Side-chain substitutions in a minibinder against a GyrI-like domain

A surface that combines an exposed strand edge with an aromatic-rich helix poses two chemical problems: the strand offers backbone hydrogen bonds of fixed geometry, while the helix presents bulky nonpolar side chains and ends in free carbonyl groups. The target here, a GyrI-like domain-containing protein from Eubacteriales, has such a surface. All structures and all gains or losses in binding described below are computed, and none has been checked by experiment.

Target sequence: MCQKQFTGGKYARFTHTGKVDTLLQSYQYIWGTWLFVSNVELEVQDDFECYNERFLGADNLQSQIDIYFPIK

Starting binder sequence: SSRKIRRFYRLVSKFRKHIKRHPGDASRAFREFKKQVRDLAEDDRELKEAVDSAEGFVENLENNGKPPPPPPNVTVEIIDIN

Structure prediction before any mutation:
Amino acid sequence: MCQKQFTGGKYARFTHTGKVDTLLQSYQYIWGTWLFVSNVELEVQDDFECYNERFLGADNLQSQIDIYFPIK
Amino acid sequence: SSRKIRRFYRLVSKFRKHIKRHPGDASRAFREFKKQVRDLAEDDRELKEAVDSAEGFVENLENNGKPPPPPPNVTVEIIDIN
């Protein structure tokens, strides 16, 4: 169940594995480390989360959540 | 606004290119980056948190010569959606 339909184009897709309450730690890595070391440029469009069949519930350690950042 | 986020990403890109060329200059360059983004981040909690998180990145780069490793529970892929 994806939060937003894709408009086409390039994305950096981050896959978070674990509980929803640790999702902030993944965002902290993206914003605080990955943004500063990557070779890509982000588009100004909003990032979004995608929940699909790999999401097994908010408290399941095996749940996967995809976070999409539009890139140039 | 989209103008503020666009300027923020431009400043990040400039800082990122500089530290790749001059890794020993990371702390000084980060101080200049923080001055340049201060007004942009003042009203934006996510941008402020991003700048605060990057302080640890800069300290790790200066102390260990490389950025912090990614956490084990997150992976990244570049995808192209047609």
């Amino acid at each position: 169940m994806c939060q937003k339909q894709f408009t086409g184009g390039k994305y950096a897709r981050f896959t978070h594995t674990g509980k929803v309450d640790t999702l902030l730690q993944s965002y902290q890595y993206i914003w605080g480390t990955w943004l500063f070391v990557s070779n890509v440029e982000l588009e100004v469009q909003d990032d979004f989360e995608c929940y699909n069949e790999r999401f097994l519930g908010a408290d399941n350690l095996q749940s996967q959540i995809d976070i999409y950042f539009p890139i140039k | 606004s989209s103008r503020k986020i666009r300027r923020f990403y431009r400043l990040v890109s400039k800082f990122r290119k500089h530290i790749k060329r001059h890794p020993g200059d990371a702390s000084r360059a980060f101080r200049e980056f923080k001055k340049q983004v201060r007004d942009l981040a003042e009203d934006d909690r996510e941008l402020k948190e991003a700048v605060d998180s990057a302080e640890g990145f800069v300290e790790n780069l200066e102390n260990n010569g490389k950025p912090p490793p990614p956490p084990p529970n997150v992976t990244v892929e570049i995808i192209d959606i047609n």

The 82-residue binder uses its three helices to cover target W31, L35, F36 and V37, and its first helix also reaches the target loop that follows them. A proline-rich binder loop crosses target V37 and Y29 and leads into a strand that pairs with the target backbone between G9 and T17. Each step modifies the incumbent, the best design so far, and is compared with it.

In step 1, mutant P67->G shows diminished predicted binding. Binder P67, in the proline-rich loop, rests against target V37, whereas glycine makes no lasting contact, and binder R16 also loses V37. Removing the ring probably costs both nonpolar surface and backbone stiffness. The starting design remains the incumbent.

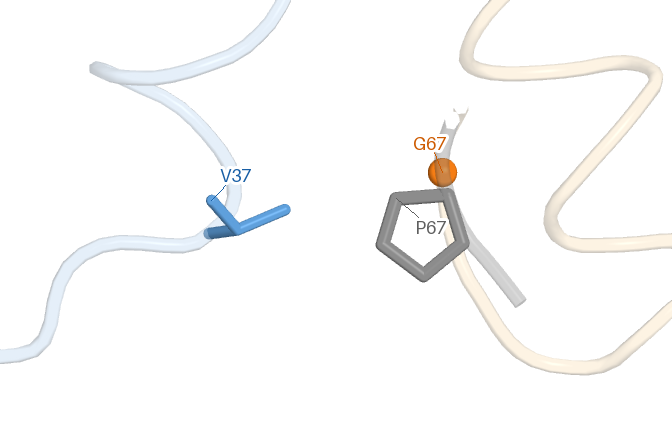
P67->G beside target V37, with the old side chain in gray, the new residue in orange and the target in blue. Throughout, dashed lines are the polar contacts of just the one model drawn; the text goes by what most predictions agree on, which may be fewer bonds.

In step 2, the model indicates that R16->F weakens the interface. From the first helix, binder R16 hydrogen-bonds to the backbone of target L35, S38 and V40, where the target helix ends. Phenylalanine cannot donate these bonds, and the binder shifts so that the ring lies against target L24, Y27, Q28 and W31. The new packing apparently does not repay the lost polar anchor.

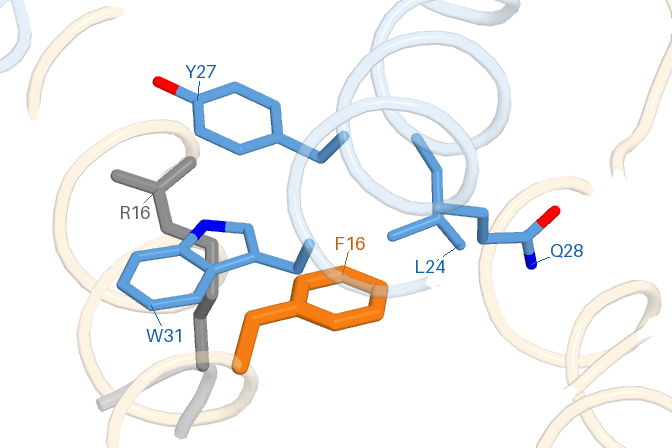
R16->F with target L24, Y27, Q28 and W31, the old binder superposed on the new pose.

For binding to the target, the step 3 pair F15->I and P67->S is predicted to be detrimental. Binder F15, in the first helix, touches target F36, and binder P67 touches target V37; neither replacement keeps a steady contact. Both losses plausibly loosen the cover over this nonpolar patch, but their shares cannot be separated.

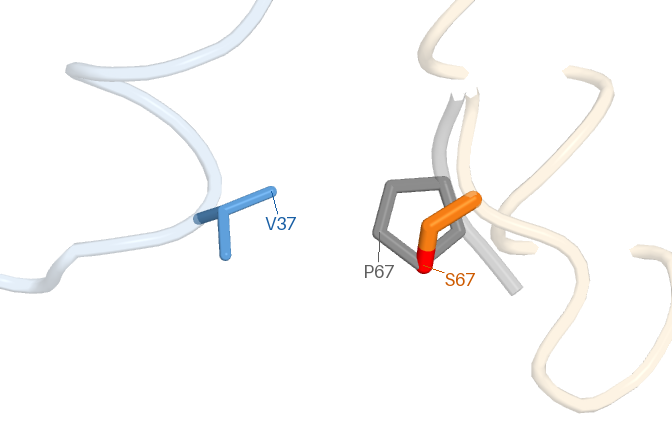
P67->S beside target V37.

Introducing F57->Y in step 4 decreases the binder's computed affinity. This third-helix position lies against target F36 and V37 with either ring, while contacts elsewhere are both gained and lost. The added hydroxyl may be poorly accommodated in nonpolar surroundings, although the contacts alone do not explain the result.

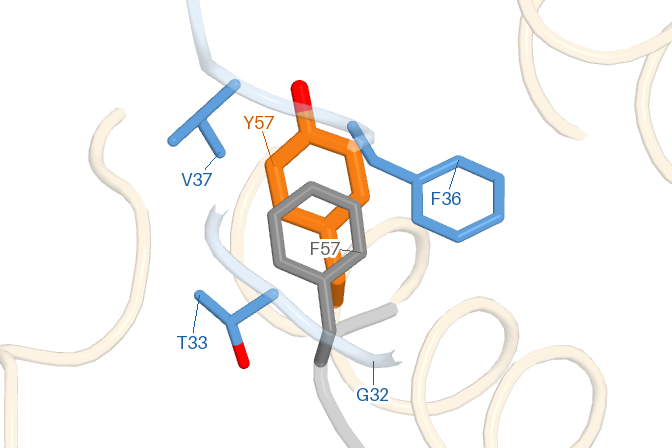
F57->Y with target G32, T33, F36 and V37.

Step 5 assesses V12->A with F57->Y; the variant is predicted to bind less strongly than the incumbent. In the first helix, binder V12 reaches target L35 and F36, which the shorter alanine does not. Binder Y57 keeps target F36 but lets go of V37, and binder F33 also leaves F36. Thinner packing around the target helix is a likely cause.

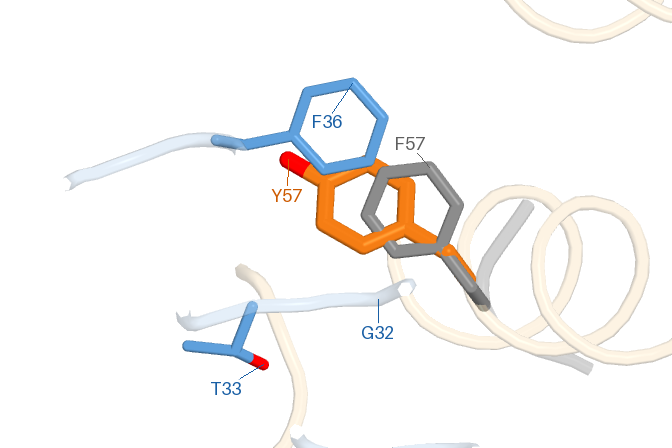
F57->Y with target G32, T33 and F36, the old binder superposed on the new pose.

Once L47->N and P67->V are made in step 6, the binder is expected to bind far more loosely. It cannot be placed reliably on the target, so no new contacts can be described. Binder L47 has no stable target contact to begin with, and a polar asparagine there may disturb the third helix, while valine removes the proline ring that meets target V37.

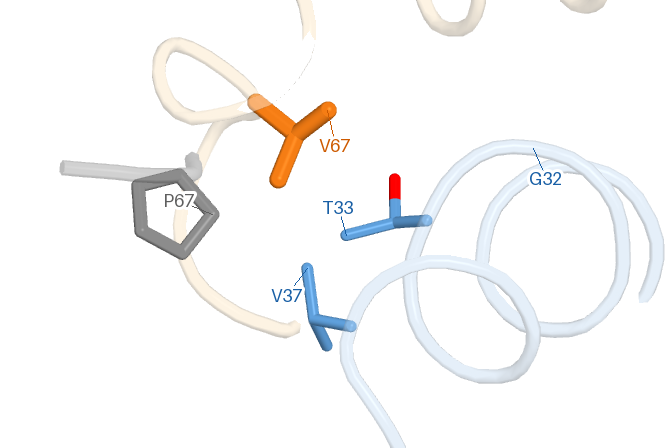
P67->V with target G32, T33 and V37.

In step 7, the mutant carrying F33->R and P68->R has diminished modelled binding. Binder F33, in the second helix, meets target F36, and arginine gives up this contact between rings. Binder loop position 68 only grazes the target before and after. A charge seems ill suited to the aromatic cluster, though neither substitution is tested alone. The incumbent is still the starting design.

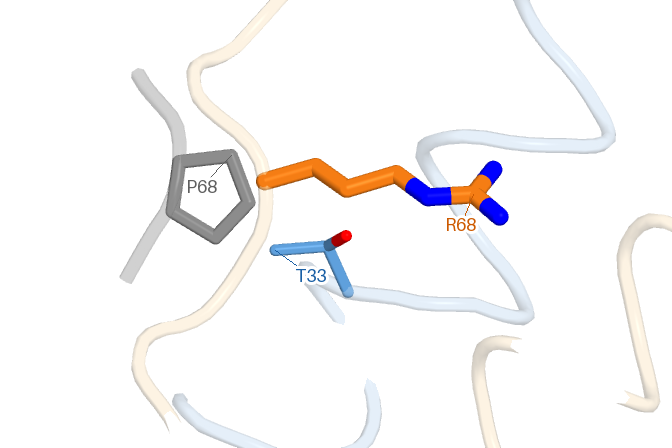
P68->R beside target T33.

In step 8, the model indicates that F33->Y greatly strengthens the interface. Tyrosine preserves the aromatic contact with target F36, and the third helix engages further: binder E49 hydrogen-bonds to target Q28, binder S53 lies against the same glutamine, and binder F57 reaches target T33. Binder R16 loses target V37. The hydroxyl forms no evident bond to the target, so it may act by adjusting how the helices sit. This variant becomes the incumbent.

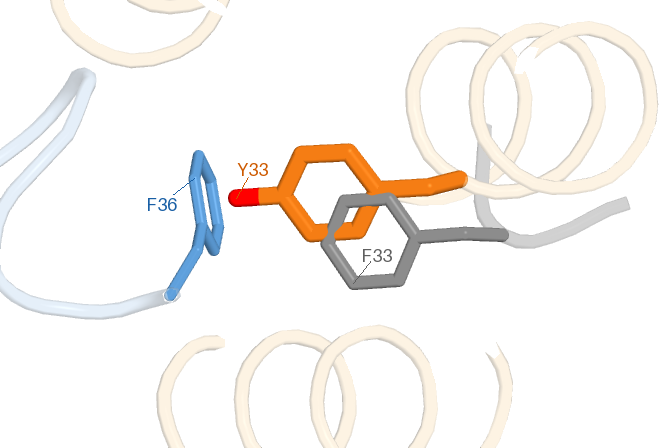
F33->Y beside target F36.

For target binding, V12->A with I79->T in step 9 is computed to be detrimental. Binder A12 retains target F36 but loses L35. In the binder strand, T79 keeps the backbone hydrogen bond and packing with target Y11, but lacks the reach of isoleucine to target R13 and Y68. Both substitutions remove nonpolar surface, and either could account for the decline.

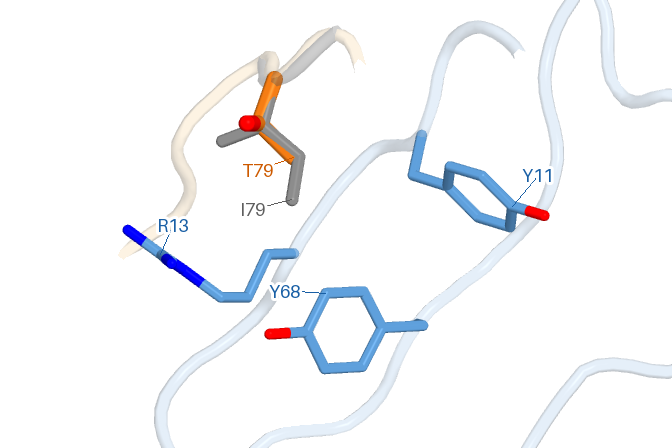
I79->T with target Y11, R13 and Y68.

Introducing N73->I in step 10 leaves predicted affinity about unchanged. This binder loop residue, just before the strand, keeps its backbone pairing with target T17 and exchanges a side-chain hydrogen bond to T17 for packing against target Q25. The loss and gain appear to balance, and the substitution is not carried forward.

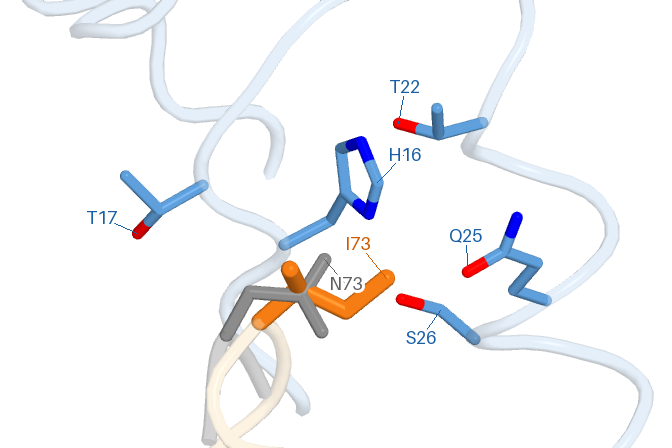
N73->I with target H16, T17, T22, Q25 and S26.

Step 11 assesses Y9->A with E77->D; the variant is predicted to bind far less strongly than the incumbent. Binder Y9 extends from the first helix across target L42, E43 and V44, whereas alanine touches only L42. The bond from binder E49 to target Q28 also disappears. In the strand, binder D77 retains both the backbone pairing and the salt bridge with target R13, which suggests, without isolating it, that the missing ring matters more.

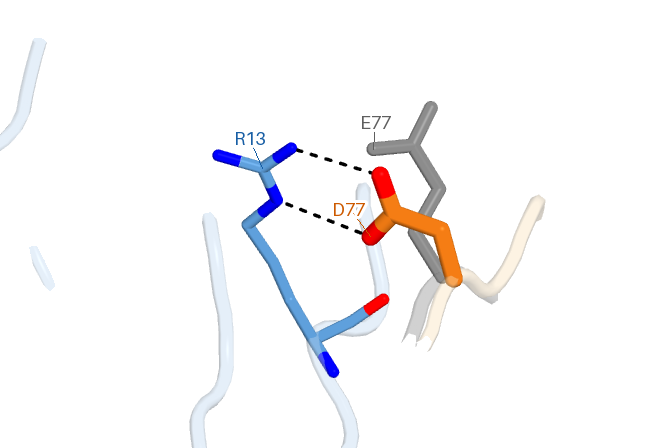
E77->D beside target R13.

With R16->K and I79->T in place in step 12, the binder is expected to bind about as before. Lysine reproduces the arginine's hydrogen bonds to the backbone of target L35, S38 and V40 and its salt bridge to target E41, missing the bond to the S38 side chain. A long cationic donor therefore seems sufficient. Binder T79 again loses target R13 and Y68, hinting that V12->A is the costlier part of step 9. The incumbent stands.

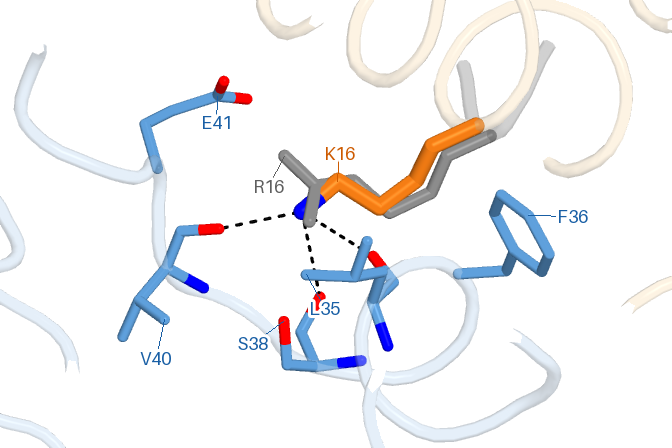
R16->K with target L35, F36, S38, V40 and E41.

In step 13, the mutant carrying F8->Y and R16->H has sharply diminished predicted binding. Binder position 8, in the first helix, moves from target L35 to W31 and hydrogen-bonds to its backbone. Binder H16 bonds to the backbone of target F36 and S38 but forfeits L35, V40 and the E41 salt bridge. Histidine, shorter and largely neutral, probably cannot span this site, although the tyrosine may also contribute.

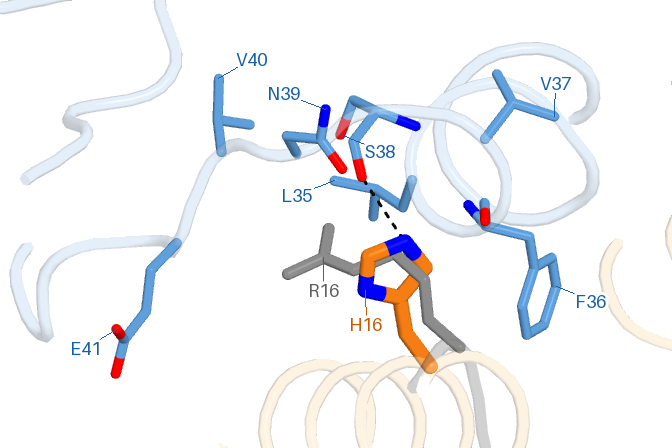
R16->H with target residues L35 through E41.

In step 14, the model indicates that F57->Y with I78->L weakens the interface. Binder F57 covers target T33, F36 and V37, but tyrosine keeps only F36. In the strand, binder I78 touches target A12 and I71, and the differently branched leucine keeps only A12. The decline agrees with step 4, though it cannot be assigned to tyrosine alone.

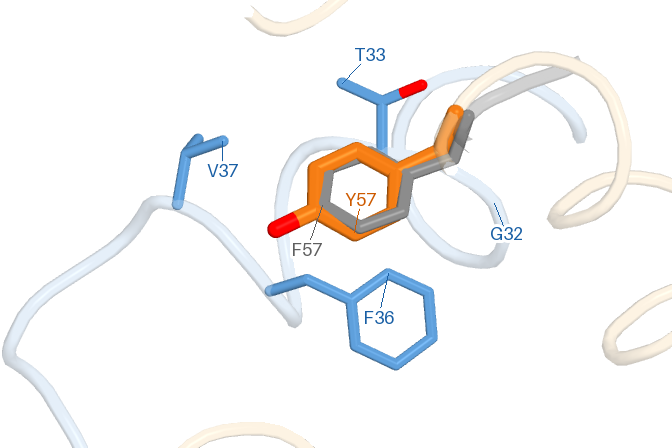
F57->Y with target G32, T33, F36 and V37.

For binding to the target, A54->M with P70->K in step 15 is predicted to be beneficial. Binder position 54, in the third helix, still meets target F36, and binder loop position 70 still meets target Y29. The first helix rearranges: binder Y9 gains target W31 and a hydrogen bond to target D47, and binder R16 settles against target L35, while binder F8 leaves L35 and binder V12 leaves both L35 and F36. The larger methionine may reseat the helices, but neither substitution is isolated. Both join F33->Y in the incumbent.

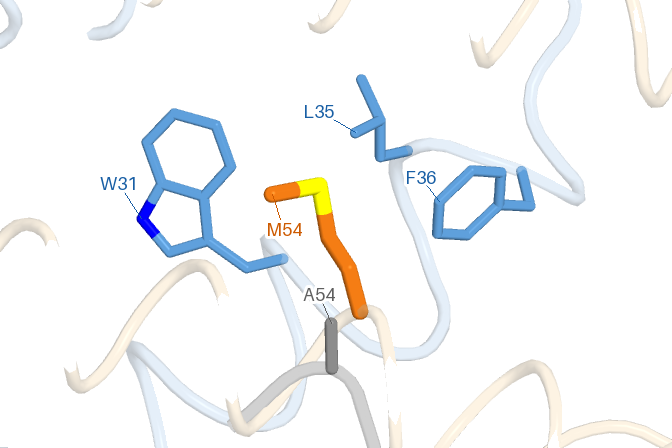
A54->M with target W31, L35 and F36, the old binder superposed on the new pose.

Introducing I5->Y and P68->I in step 16 greatly decreases computed affinity. Binder position 5, early in the first helix, still touches target D46, and the backbone of binder position 68 still bonds to target T33. Elsewhere, binder S53 loses target Q28 and binder V74 loses target Y29. A less rigid loop is one possibility, but these modest changes do not explain so large a decline.

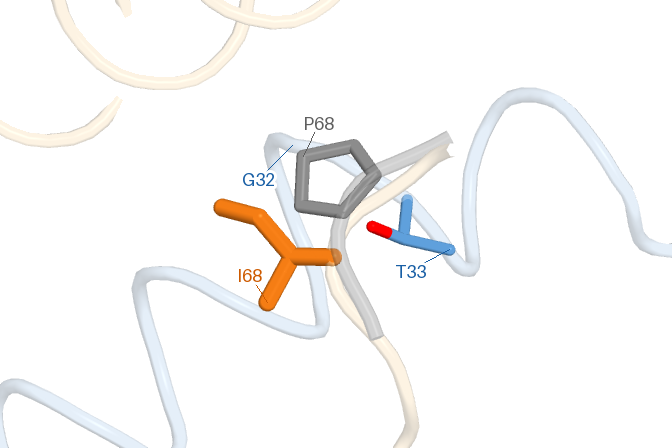
P68->I with target G32 and T33.

Step 17 assesses A50->S with I78->A; the variant is predicted to bind about as strongly as the incumbent. In the third helix, binder S50 stays against target W31 and adds a hydrogen bond to it, while binder M54 gains target W31 and L35. Binder A78 surrenders target A12 and I71. Gains at the helix may offset losses at the strand, and neither substitution is kept.

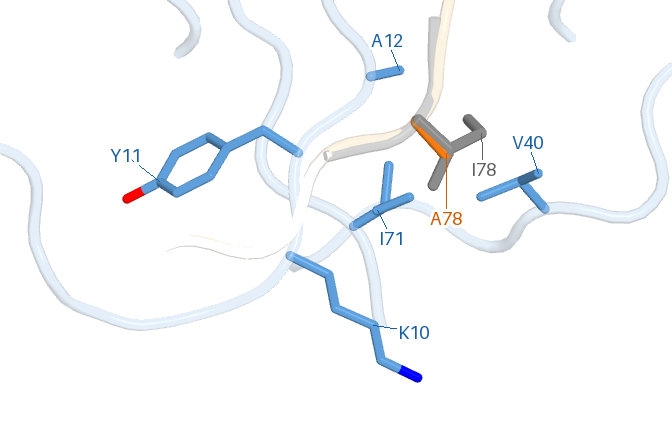
I78->A with target K10, Y11, A12, V40 and I71.

Once F8->Y and E49->K are made in step 18, the binder is expected to bind far more loosely. Binder F8 rests on target W31, whereas tyrosine only brushes target L35 and F36. Binder E49 touches target L24, and lysine finds no stable partner. Binder Y9 also loses target V44 and its bond to target D47. Either the hydroxyl or the charge reversal could unseat the helices, and the incumbent is retained.

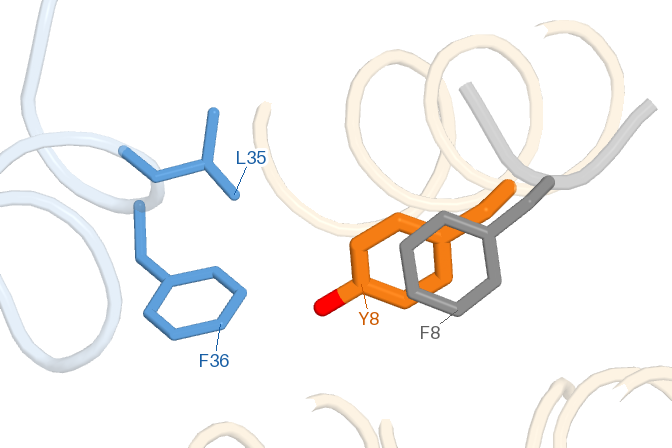
F8->Y with target L35 and F36, the old binder superposed on the new pose.

The best design is that of step 15, carrying F33->Y, A54->M and P70->K. Its interface is modelled with confidence, and its predicted binding is far better than that of the starting design.

Final binder sequence: SSRKIRRFYRLVSKFRKHIKRHPGDASRAFREYKKQVRDLAEDDRELKEAVDSMEGFVENLENNGKPPPKPPNVTVEIIDIN

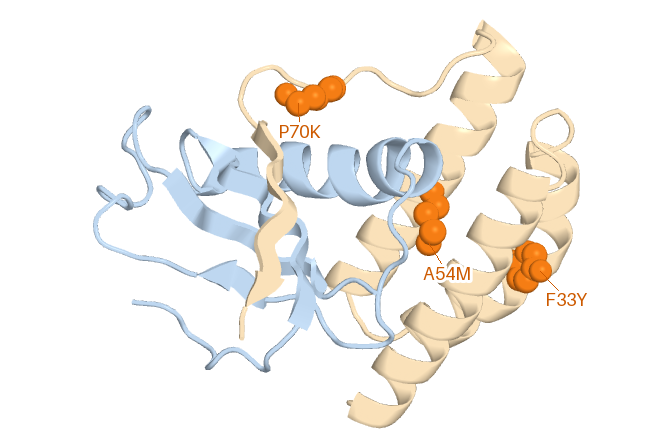
The final complex, with the target in pale blue, the binder in pale orange and the side chains that differ from the start as orange spheres.

The predictions favor a binder that surrounds target F36 with aromatic and other large nonpolar side chains, here binder F15, Y33, M54 and F57. Hydroxyl placement matters: tyrosine is strongly preferred to phenylalanine at binder position 33 but disfavored at 57, and both variants with tyrosine at 8 fare badly, although each carries another change. The end of the target helix calls for a long cationic donor at binder position 16, arginine or apparently lysine, and the adjoining target loop appears to need a large ring such as binder Y9. Proline is favored at binder position 67, against target V37.

Along the strand, the predictions favor keeping the backbone pairing from binder position 73 to 81, with some apparent latitude in the side chains at 73, 78 and 79. They argue against a ring in place of the cation at binder position 16 and, with less certainty because the substitutions are paired, against a charge at 33, a polar residue at 47, a charge reversal at 49, loss of proline at 68, or smaller side chains on the target-facing side of the first helix.